The chemical problem at this site is how to cover a helical surface that mixes grease with charge. Aromatic and aliphatic side chains lie among glutamates, lysines and arginines, and a binder has to accommodate both kinds. The target is a group II intron maturase-specific domain-containing protein from Bacillota, and the binder is a nanobody. All structures and outcomes here are computational predictions, untested by experiment.

Target sequence: MREIRKRNKLYSLEELADIMNPILRGWANYFIKFCASEARKILDFVNLTLVRFIRFKYKTVKRSKAKAFRYLVRMAKAQPNLFYHWQMGIRPTIG

Starting nanobody: QVQLVESGGGVVQAGGSLRLSCAASGSSSSILTMAWYRQAPGNVRRLVAAIFVRNNGTNYEDSVRGRFTISRDNAENTVSLQMNSLKPEDTAIYYCNVIYLDEDEKVLIFSWGQGTQVTVSS

Folding the sequences together gives this model.
Amino acid sequence: MREIRKRNKLYSLEELADIMNPILRGWANYFIKFCASEARKILDFVNLTLVRFIRFKYKTVKRSKAKAFRYLVRMAKAQPNLFYHWQMGIRPTIG
Amino acid sequence: QVQLVESGGGVVQAGGSLRLSCAASGSSSSILTMAWYRQAPGNVRRLVAAIFVRNNGTNYEDSVRGRFTISRDNAENTVSLQMNSLKPEDTAIYYCNVIYLDEDEKVLIFSWGQGTQVTVSS
Repeated sequence: MREIRKRNKLYSLEELADIMNPILRGWANYFIKFCASEARKILDFVNLTLVRFIRFKYKTVKRSKAKAFRYLVRMAKAQPNLFYHWQMGIRPTIG
Repeated sequence: QVQLVESGGGVVQAGGSLRLSCAASGSSSSILTMAWYRQAPGNVRRLVAAIFVRNNGTNYEDSVRGRFTISRDNAENTVSLQMNSLKPEDTAIYYCNVIYLDEDEKVLIFSWGQGTQVTVSS
């Protein structure tokens, strides 16, 4: 029973993208008309939020922001259209 | 931190109406979006309706457009969903969602209510 509760909090990245993309599309449409620099900041924060999610989801990278970030970079290279803001060019960068 | 209190779910006949309500308490100046999602068994949560706080713009899932209305009370940071002409396929657990910035951590926070069951019988 406890594991069922944690399963509901541990979405796959594909499931998370399905949840987030309608909101990301809305933000992109809203911010393009008003303030591109604010839109960029918020959409960059989405990538940082995904890094935090990866650290909670995968114990092997829980202690390392750098490892979690590299995982996200690999995912964005493999599936560049997974999250809507990645399609707009706001992807985690290769350092 | 934003905390959510939901109300309004229940059982209703097809064609009927319900109004869901959700009050968001905490740091209200950082809220970007207030929304309702719903989840049917075996599926992920899907957006039903969202309101974008800065300009009160709204977005609706196609299947509810014209039947559901999302609204926000600026003074209370309360989001409501008026659901009219309900159909059995609207049966789901409905979740209030608030998205806000944590400027210190430079992340977005997705806060969820506990969910409220809406059951539409034919």

Numbering runs sequentially along each chain rather than following an antibody scheme. At the start, the nanobody's framework lies against target I19, P22 and I23, CDR1 and CDR2 meet target W27, and CDR3 reaches across to target F45 and T49. Each variant is compared with the template, meaning the best design so far, and every replacement is in the binder.

The first variant combines R54→K and N55→P in CDR2 with L108→N in CDR3. R54 forms a salt bridge with target E38, N55 rests on target Y30, and L108 contacts target W27 and V46 while its backbone hydrogen-bonds to target T49. The result is a large predicted loss, with no reliable binding arrangement. A polar amide may suit the leucine's oily surroundings poorly, and proline could also distort CDR2.

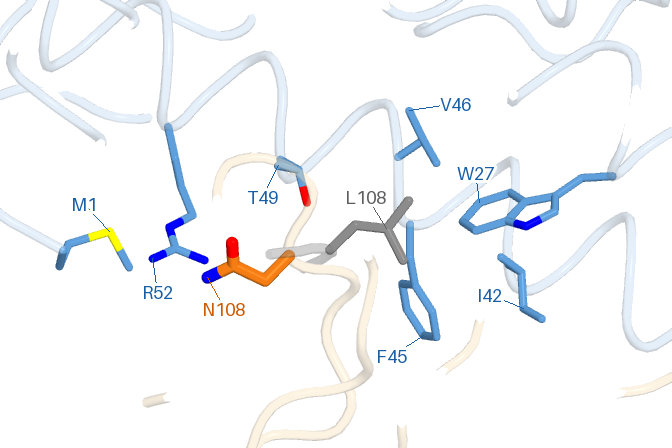
L108→N near target W27, V46 and T49, with the old side chain gray, the new one orange and target residues blue. The close-ups each come from a single predicted structure, whose polar contacts are dashed; the discussion ignores those that don't recur across predictions.

Next come I99→V and V107→I, both in CDR3. I99 touches target I23 and W27, and V107 touches target T49 and R52. The pair is predicted to boost binding and joins the template. V99 keeps only W27, while I107 adds target L48, and binder R54 picks up target F31. The longer reach at 107 is a plausible explanation, though the replacements are not tested separately.

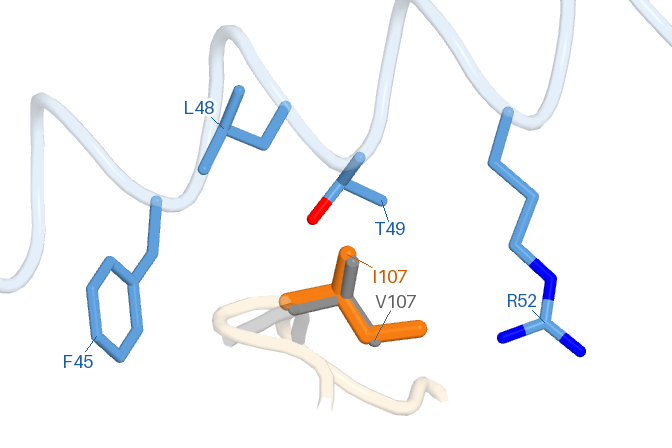
V107→I beside target L48, T49 and R52.

L32→D in CDR1 arrives with K106→R and I107→F. L32 sits against target W27 and I42, K106 against target F45, and the new isoleucine against target L48, T49 and R52. This is computed to be strongly unfavorable. The binder shifts, D32 only grazes W27, and F107 misses L48, although R106 retains F45. Putting a carboxylate against a hydrophobic patch is probably part of the cost.

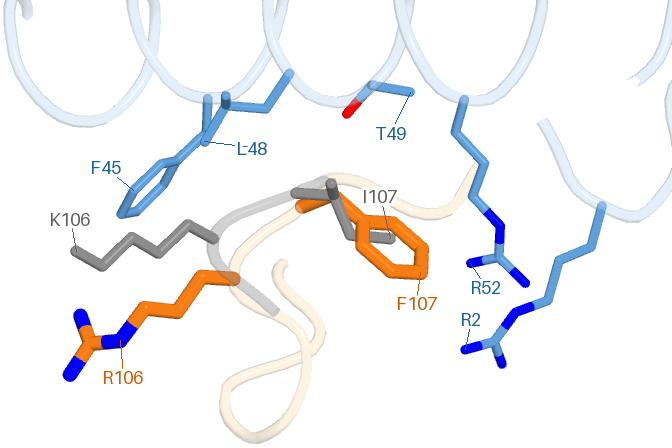
I107→F and K106→R near target F45, L48, T49 and R52.

K106→R appears again, now with S30→N and L101→A. Binder S30 has no stable partner, while L101 and K106 both lean on target F45. A predicted gain follows, and all three replacements carry forward. A101 still touches F45, R106 extends to target L48, and N30 stays unengaged; binder L108 gives up target V46. Alanine seems sufficient at 101, and arginine may cover more of this helix than lysine does.

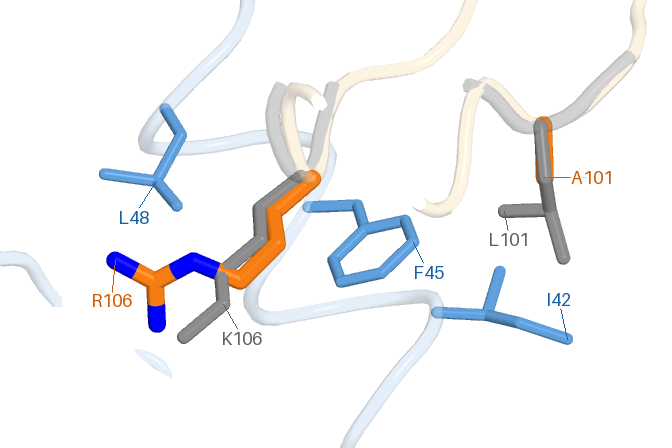
K106→R and L101→A around target F45 and L48.

The following variant carries T33→Y, F52→A, N55→E and F110→W. T33 hydrogen-bonds to target W27, F52 spans target G26, W27 and Y30, N55 also meets Y30, and F110 contacts target M1 and M20. Binding is predicted to diminish sharply, and no dependable pose emerges. Removing one ring while enlarging two other side chains could spoil the fit around W27, but the blame cannot be divided.

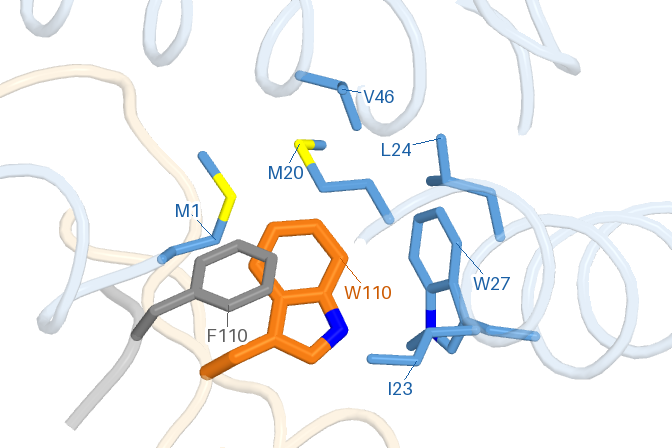
F110→W among target M1, M20 and W27.

Another set is T33→I, R54→Y, I107→Q and L108→W. In the template, T33 hydrogen-bonds to target W27, R54 pairs with target E38, I107 covers target L48, T49 and R52, and L108 touches target W27, I42 and F45. The predicted loss is large. Yet W108 spreads to target L24, L43 and V46, and Y54 hydrogen-bonds to the backbone of target Y30 and F31. Against that, I33 cannot make the threonine's hydrogen bond, Q107 retains only R52, and binder V99 leaves W27. The new contacts apparently fail to repay what is displaced.

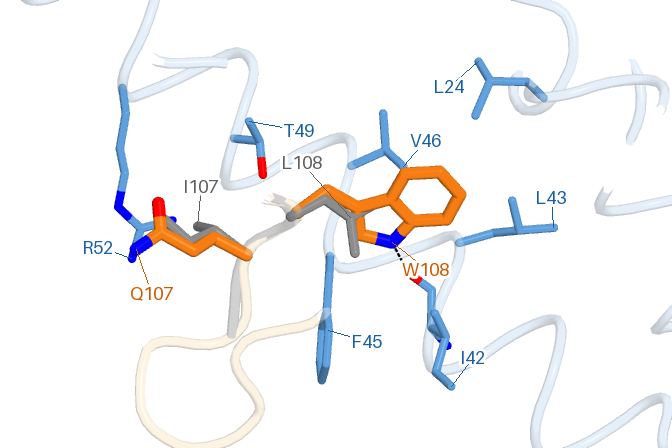
L108→W and I107→Q with target L24, I42, F45, V46 and R52.

Now take F52→Y, G57→D and F110→I. F52 lies over target G26, W27 and Y30, G57 just brushes Y30, and F110 meets target M1 and M20. The combination is computed to be unfavorable. Y52 loses Y30, D57 finds no lasting partner, and I110 makes only glancing contacts. Isoleucine may be too short to fill the phenyl ring's place.

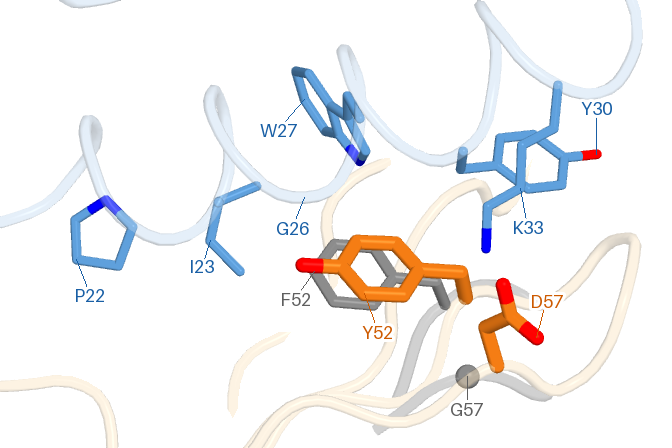
F52→Y and G57→D near target G26, W27 and Y30.

R54→K and E105→R alter two salt bridges, those from R54 to target E38 and from E105 to target R52. Predicted binding is essentially unchanged, and the template stays. K54 merely skims target F31, and R105 puts a positive charge near R52. Both ion pairs therefore look dispensable, perhaps because water competes well for these charges. It also suggests that R54→K is not the main trouble in the first variant.

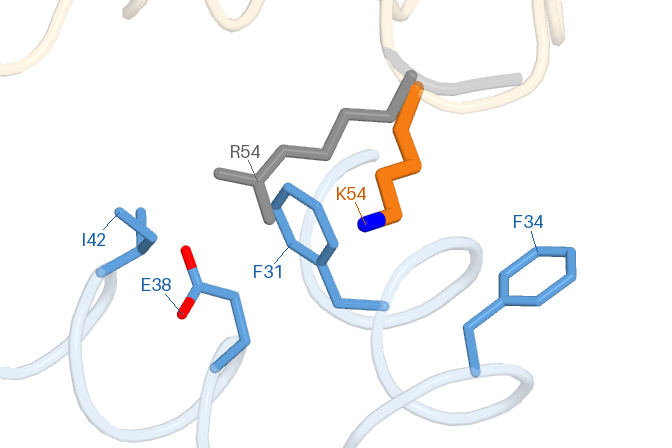
R54→K near target F31 and E38.

L32→R is then grouped with E103→I and I107→L. L32 contacts target W27 and I42, E103 lies on target F45 and pairs with target K41, and I107 meets target L48, T49 and R52. These changes are predicted to diminish binding. R32 gains a salt bridge to target E38 but drops I42, I103 keeps F45 without the ion pair, and L107 preserves the isoleucine's partners. Binder F52 also slips off target Y30. The new salt bridge seems inadequate compensation.

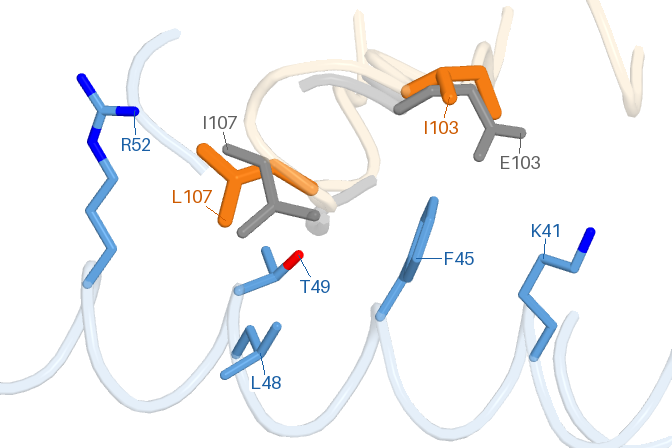
I107→L and E103→I along target K41, F45, L48 and R52.

L32→F and F52→N change two neighbors of target W27; L32 also touches target I42, and F52 also touches target G26 and Y30. A heavy predicted loss results, with no credible pose. Asparagine cannot supply a broad nonpolar face, and a ring at 32 may crowd the site, so either could be responsible.

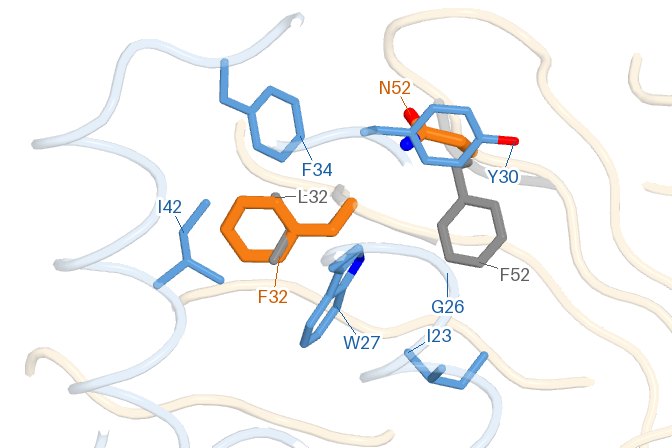
F52→N and L32→F near target W27, Y30 and I42, with the variant laid onto the template's pose.

T33→I returns, paired with I107→D. The threonine supplies the hydrogen bond to target W27, and the isoleucine rests on target L48, T49 and R52. The pair is computed to be highly unfavorable. D107 forms a salt bridge with R52 but abandons L48 and T49. I33 packs against target I23 and W27, while the binder moves and its V99 and L108 lose W27. Both variants with I33 displace V99 from W27, hinting that the small hydroxyl side chain helps seat the binder.

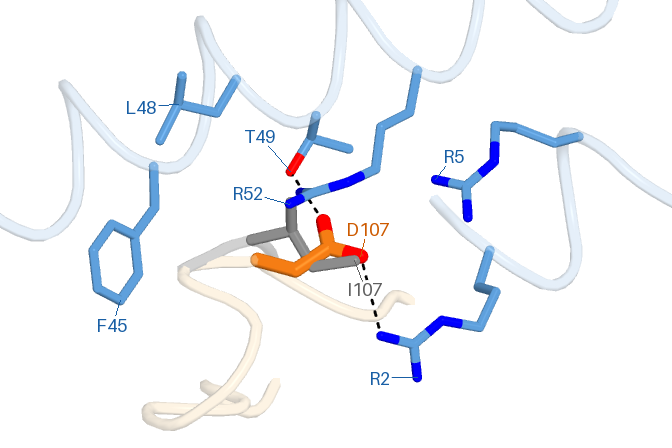
I107→D near target L48, T49 and R52.

The next combination is F52→Y, V99→L, E105→A and R106→N. F52 and V99 both contact target W27, E105 pairs with target R52, and R106 lies along target F45 and L48. Here the predicted loss is severe. Y52 keeps the ring contacts and adds a hydrogen bond to the backbone of target I23, but L99 leaves W27, A105 hardly reaches R52, and N106 misses L48. Binder T33 and L108 also lose their interactions with W27, so disruption around that indole is a likely cause.

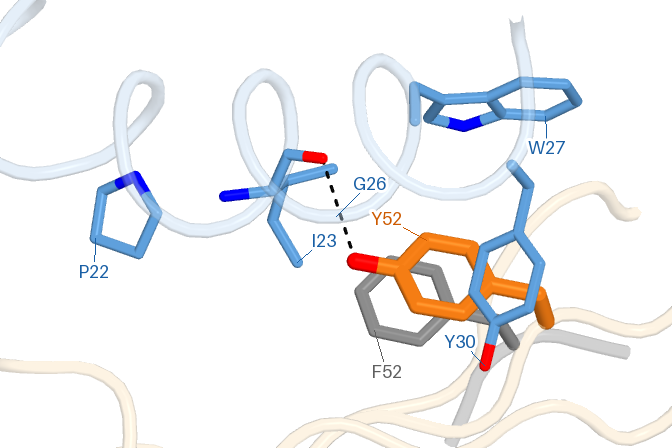
F52→Y beside target I23, G26, W27 and Y30.

F52→Y is also tried with only L32→H. The template's leucine touches target W27 and I42, and its phenylalanine covers target G26, W27 and Y30. This variant is predicted to diminish binding. Y52 retains those partners, whereas H32 holds only I42. That points toward the lost leucine contact with W27, although a cost from the tyrosine hydroxyl cannot be excluded.

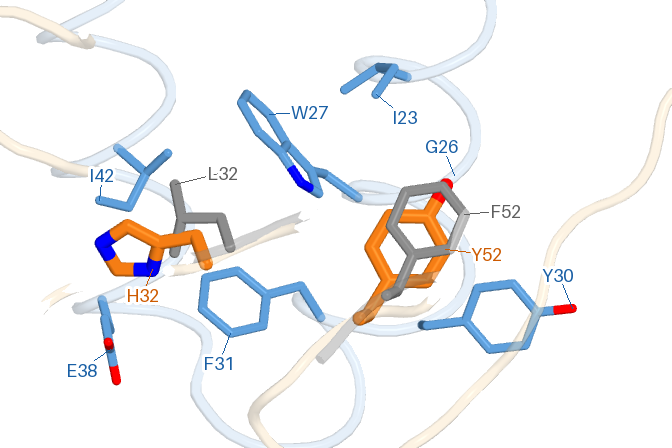
F52→Y and L32→H around target W27, Y30 and I42.

G57→A accompanies V99→P, R106→I and I107→L. G57 is barely in reach of target Y30, V99 touches target W27, and R106 and I107 share target L48. The outcome is a large predicted loss, without a trustworthy pose. Proline at the base of CDR3 is a reasonable suspect, since it removes a backbone NH and restricts the chain, but it is not isolated here.

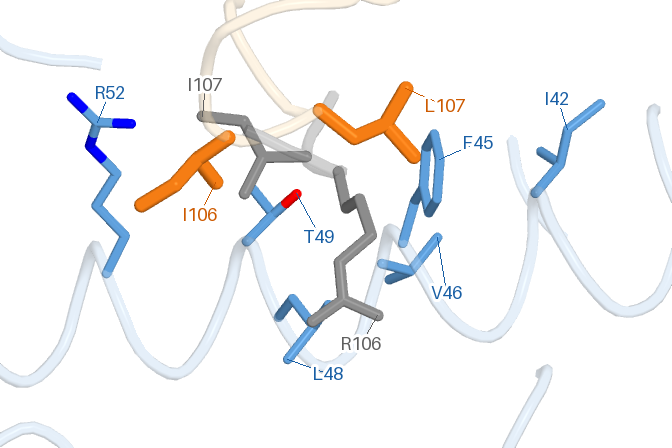
I107→L and R106→I near target F45, L48 and R52, with the variant laid onto the template's pose.

F52→S and N55→G come with E105→R. Both original CDR2 residues rest on target Y30, F52 also covers target G26 and W27, and E105 pairs with target R52. The set is computed to be very unfavorable. In a shifted pose, S52 makes only a backbone hydrogen bond to Y30, G55 disengages, R105 approaches target R2 and R52, and binder L32 leaves W27. Since E105→R is tolerated alongside R54→K, the stripped-down CDR2 is the likelier cause.

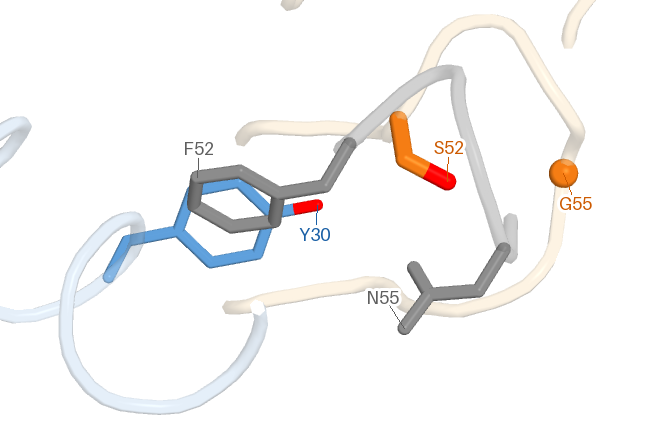
F52→S and N55→G near target Y30, with the old binder laid onto the new pose.

S28→L, A50→L, G57→S and D104→T involve residues with little target contact. S28 and D104 have no consistent partner, A50 grazes target I23, and G57 grazes target Y30. Together they give a predicted gain and become part of the template. L50 now packs against target I23 and G26, S57 lightly touches target Y30 and F34, and L28 and T104 remain free. Binder T33 adds packing on target W27, while L32 releases target I42. Leucine may fill space left by the side-chain-free G26, though no variant tests it alone.

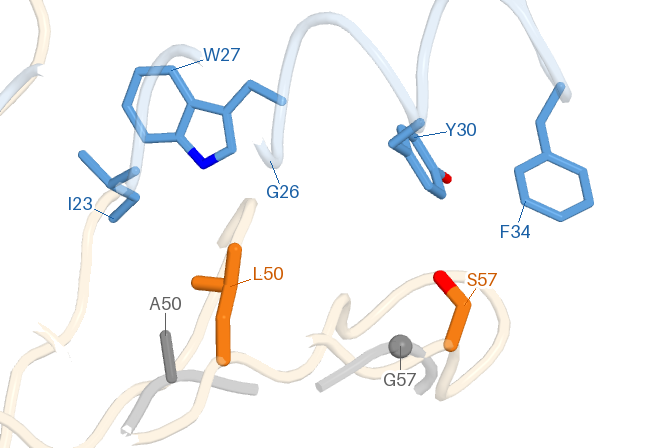
A50→L and G57→S near target I23, G26, Y30 and F34.

On this template come L32→V, A101→G, D102→N and F110→D. L32 touches target W27, A101 touches target F45, D102 only brushes F45, and F110 contacts target M20 and W27. Predicted binding diminishes greatly, and the binder has no convincing pose. Aspartate would bring charge into a nonpolar spot, while valine and glycine remove further packing surface.

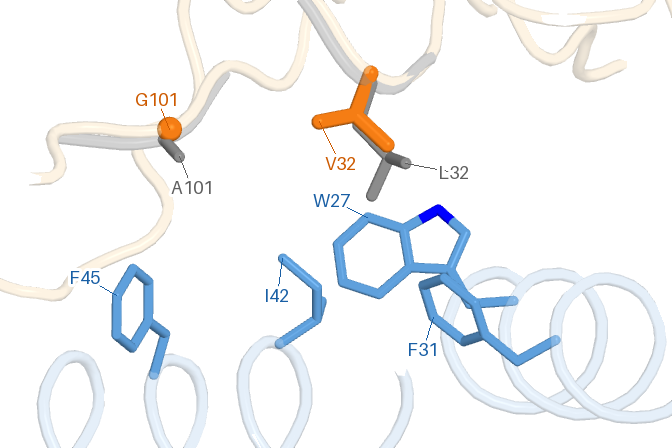
L32→V and A101→G near target W27 and F45, with the variant laid onto the template's pose.

S57→G, E103→Y and F110→I form another variant. S57 skims target Y30 and F34, E103 pairs with target K41 while lying on target F45, and F110 bridges target M20 and W27. The predicted loss is large. G57 makes no lasting contact, Y103 keeps only F45, and I110 keeps only M20; framework contacts from binder V44 and L47 also fall away. Losing both the K41 salt bridge and the ring against W27 may loosen the whole fit.

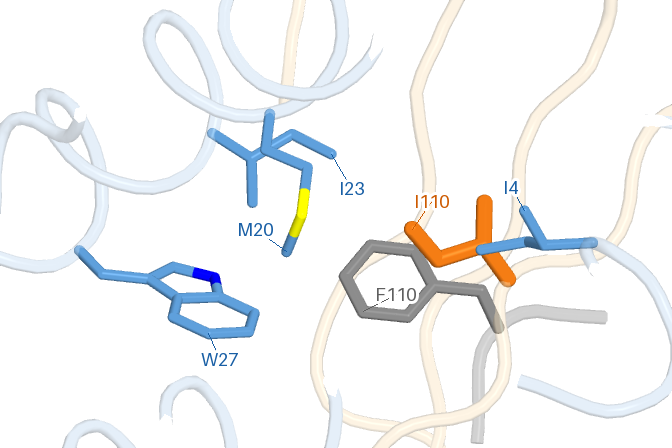
F110→I near target M20 and W27.

The best design overall carries S28→L, S30→N, A50→L, G57→S, I99→V, L101→A, D104→T, K106→R and V107→I. It shows a large predicted gain over the start, and its interface is modelled with confidence.

Final nanobody: QVQLVESGGGVVQAGGSLRLSCAASGSLSNILTMAWYRQAPGNVRRLVALIFVRNNSTNYEDSVRGRFTISRDNAENTVSLQMNSLKPEDTAIYYCNVVYADETERILIFSWGQGTQVTVSS

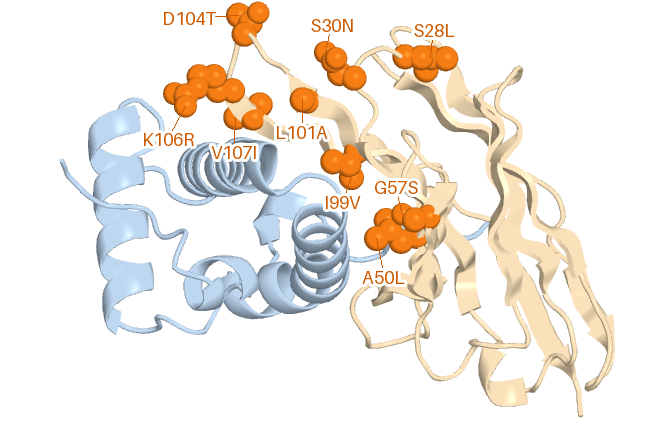
The final complex, with the target pale blue, the binder pale orange and side chains that differ from the start as orange spheres.

The predictions favor close, mostly nonpolar packing around target W27. On the binder, that means leucine at 32 and 108, a hydrogen-bonding threonine at 33, a compact valine at 99, and phenylalanine at 52 and 110. Leucine at 50 extends this patch over target I23 and G26, next to the framework contacts from Y37, V44 and L47. Along the target helix bearing F45 and L48, they favor a small residue at 101, a long arginine at 106 and isoleucine at 107, with glutamate at 103 facing target K41. The salt bridges from binder 54 and 105 appear optional.

The predictions argue against trading hydrophobic contact for charge at 32, 107 or 110, even when a salt bridge forms. They also disfavor shrinking the rings at 52 or 110, enlarging 33, and putting proline at 55 or 99. Because every variant changes several residues, these preferences are inferred from combinations, and the best supported is to preserve the fit around target W27.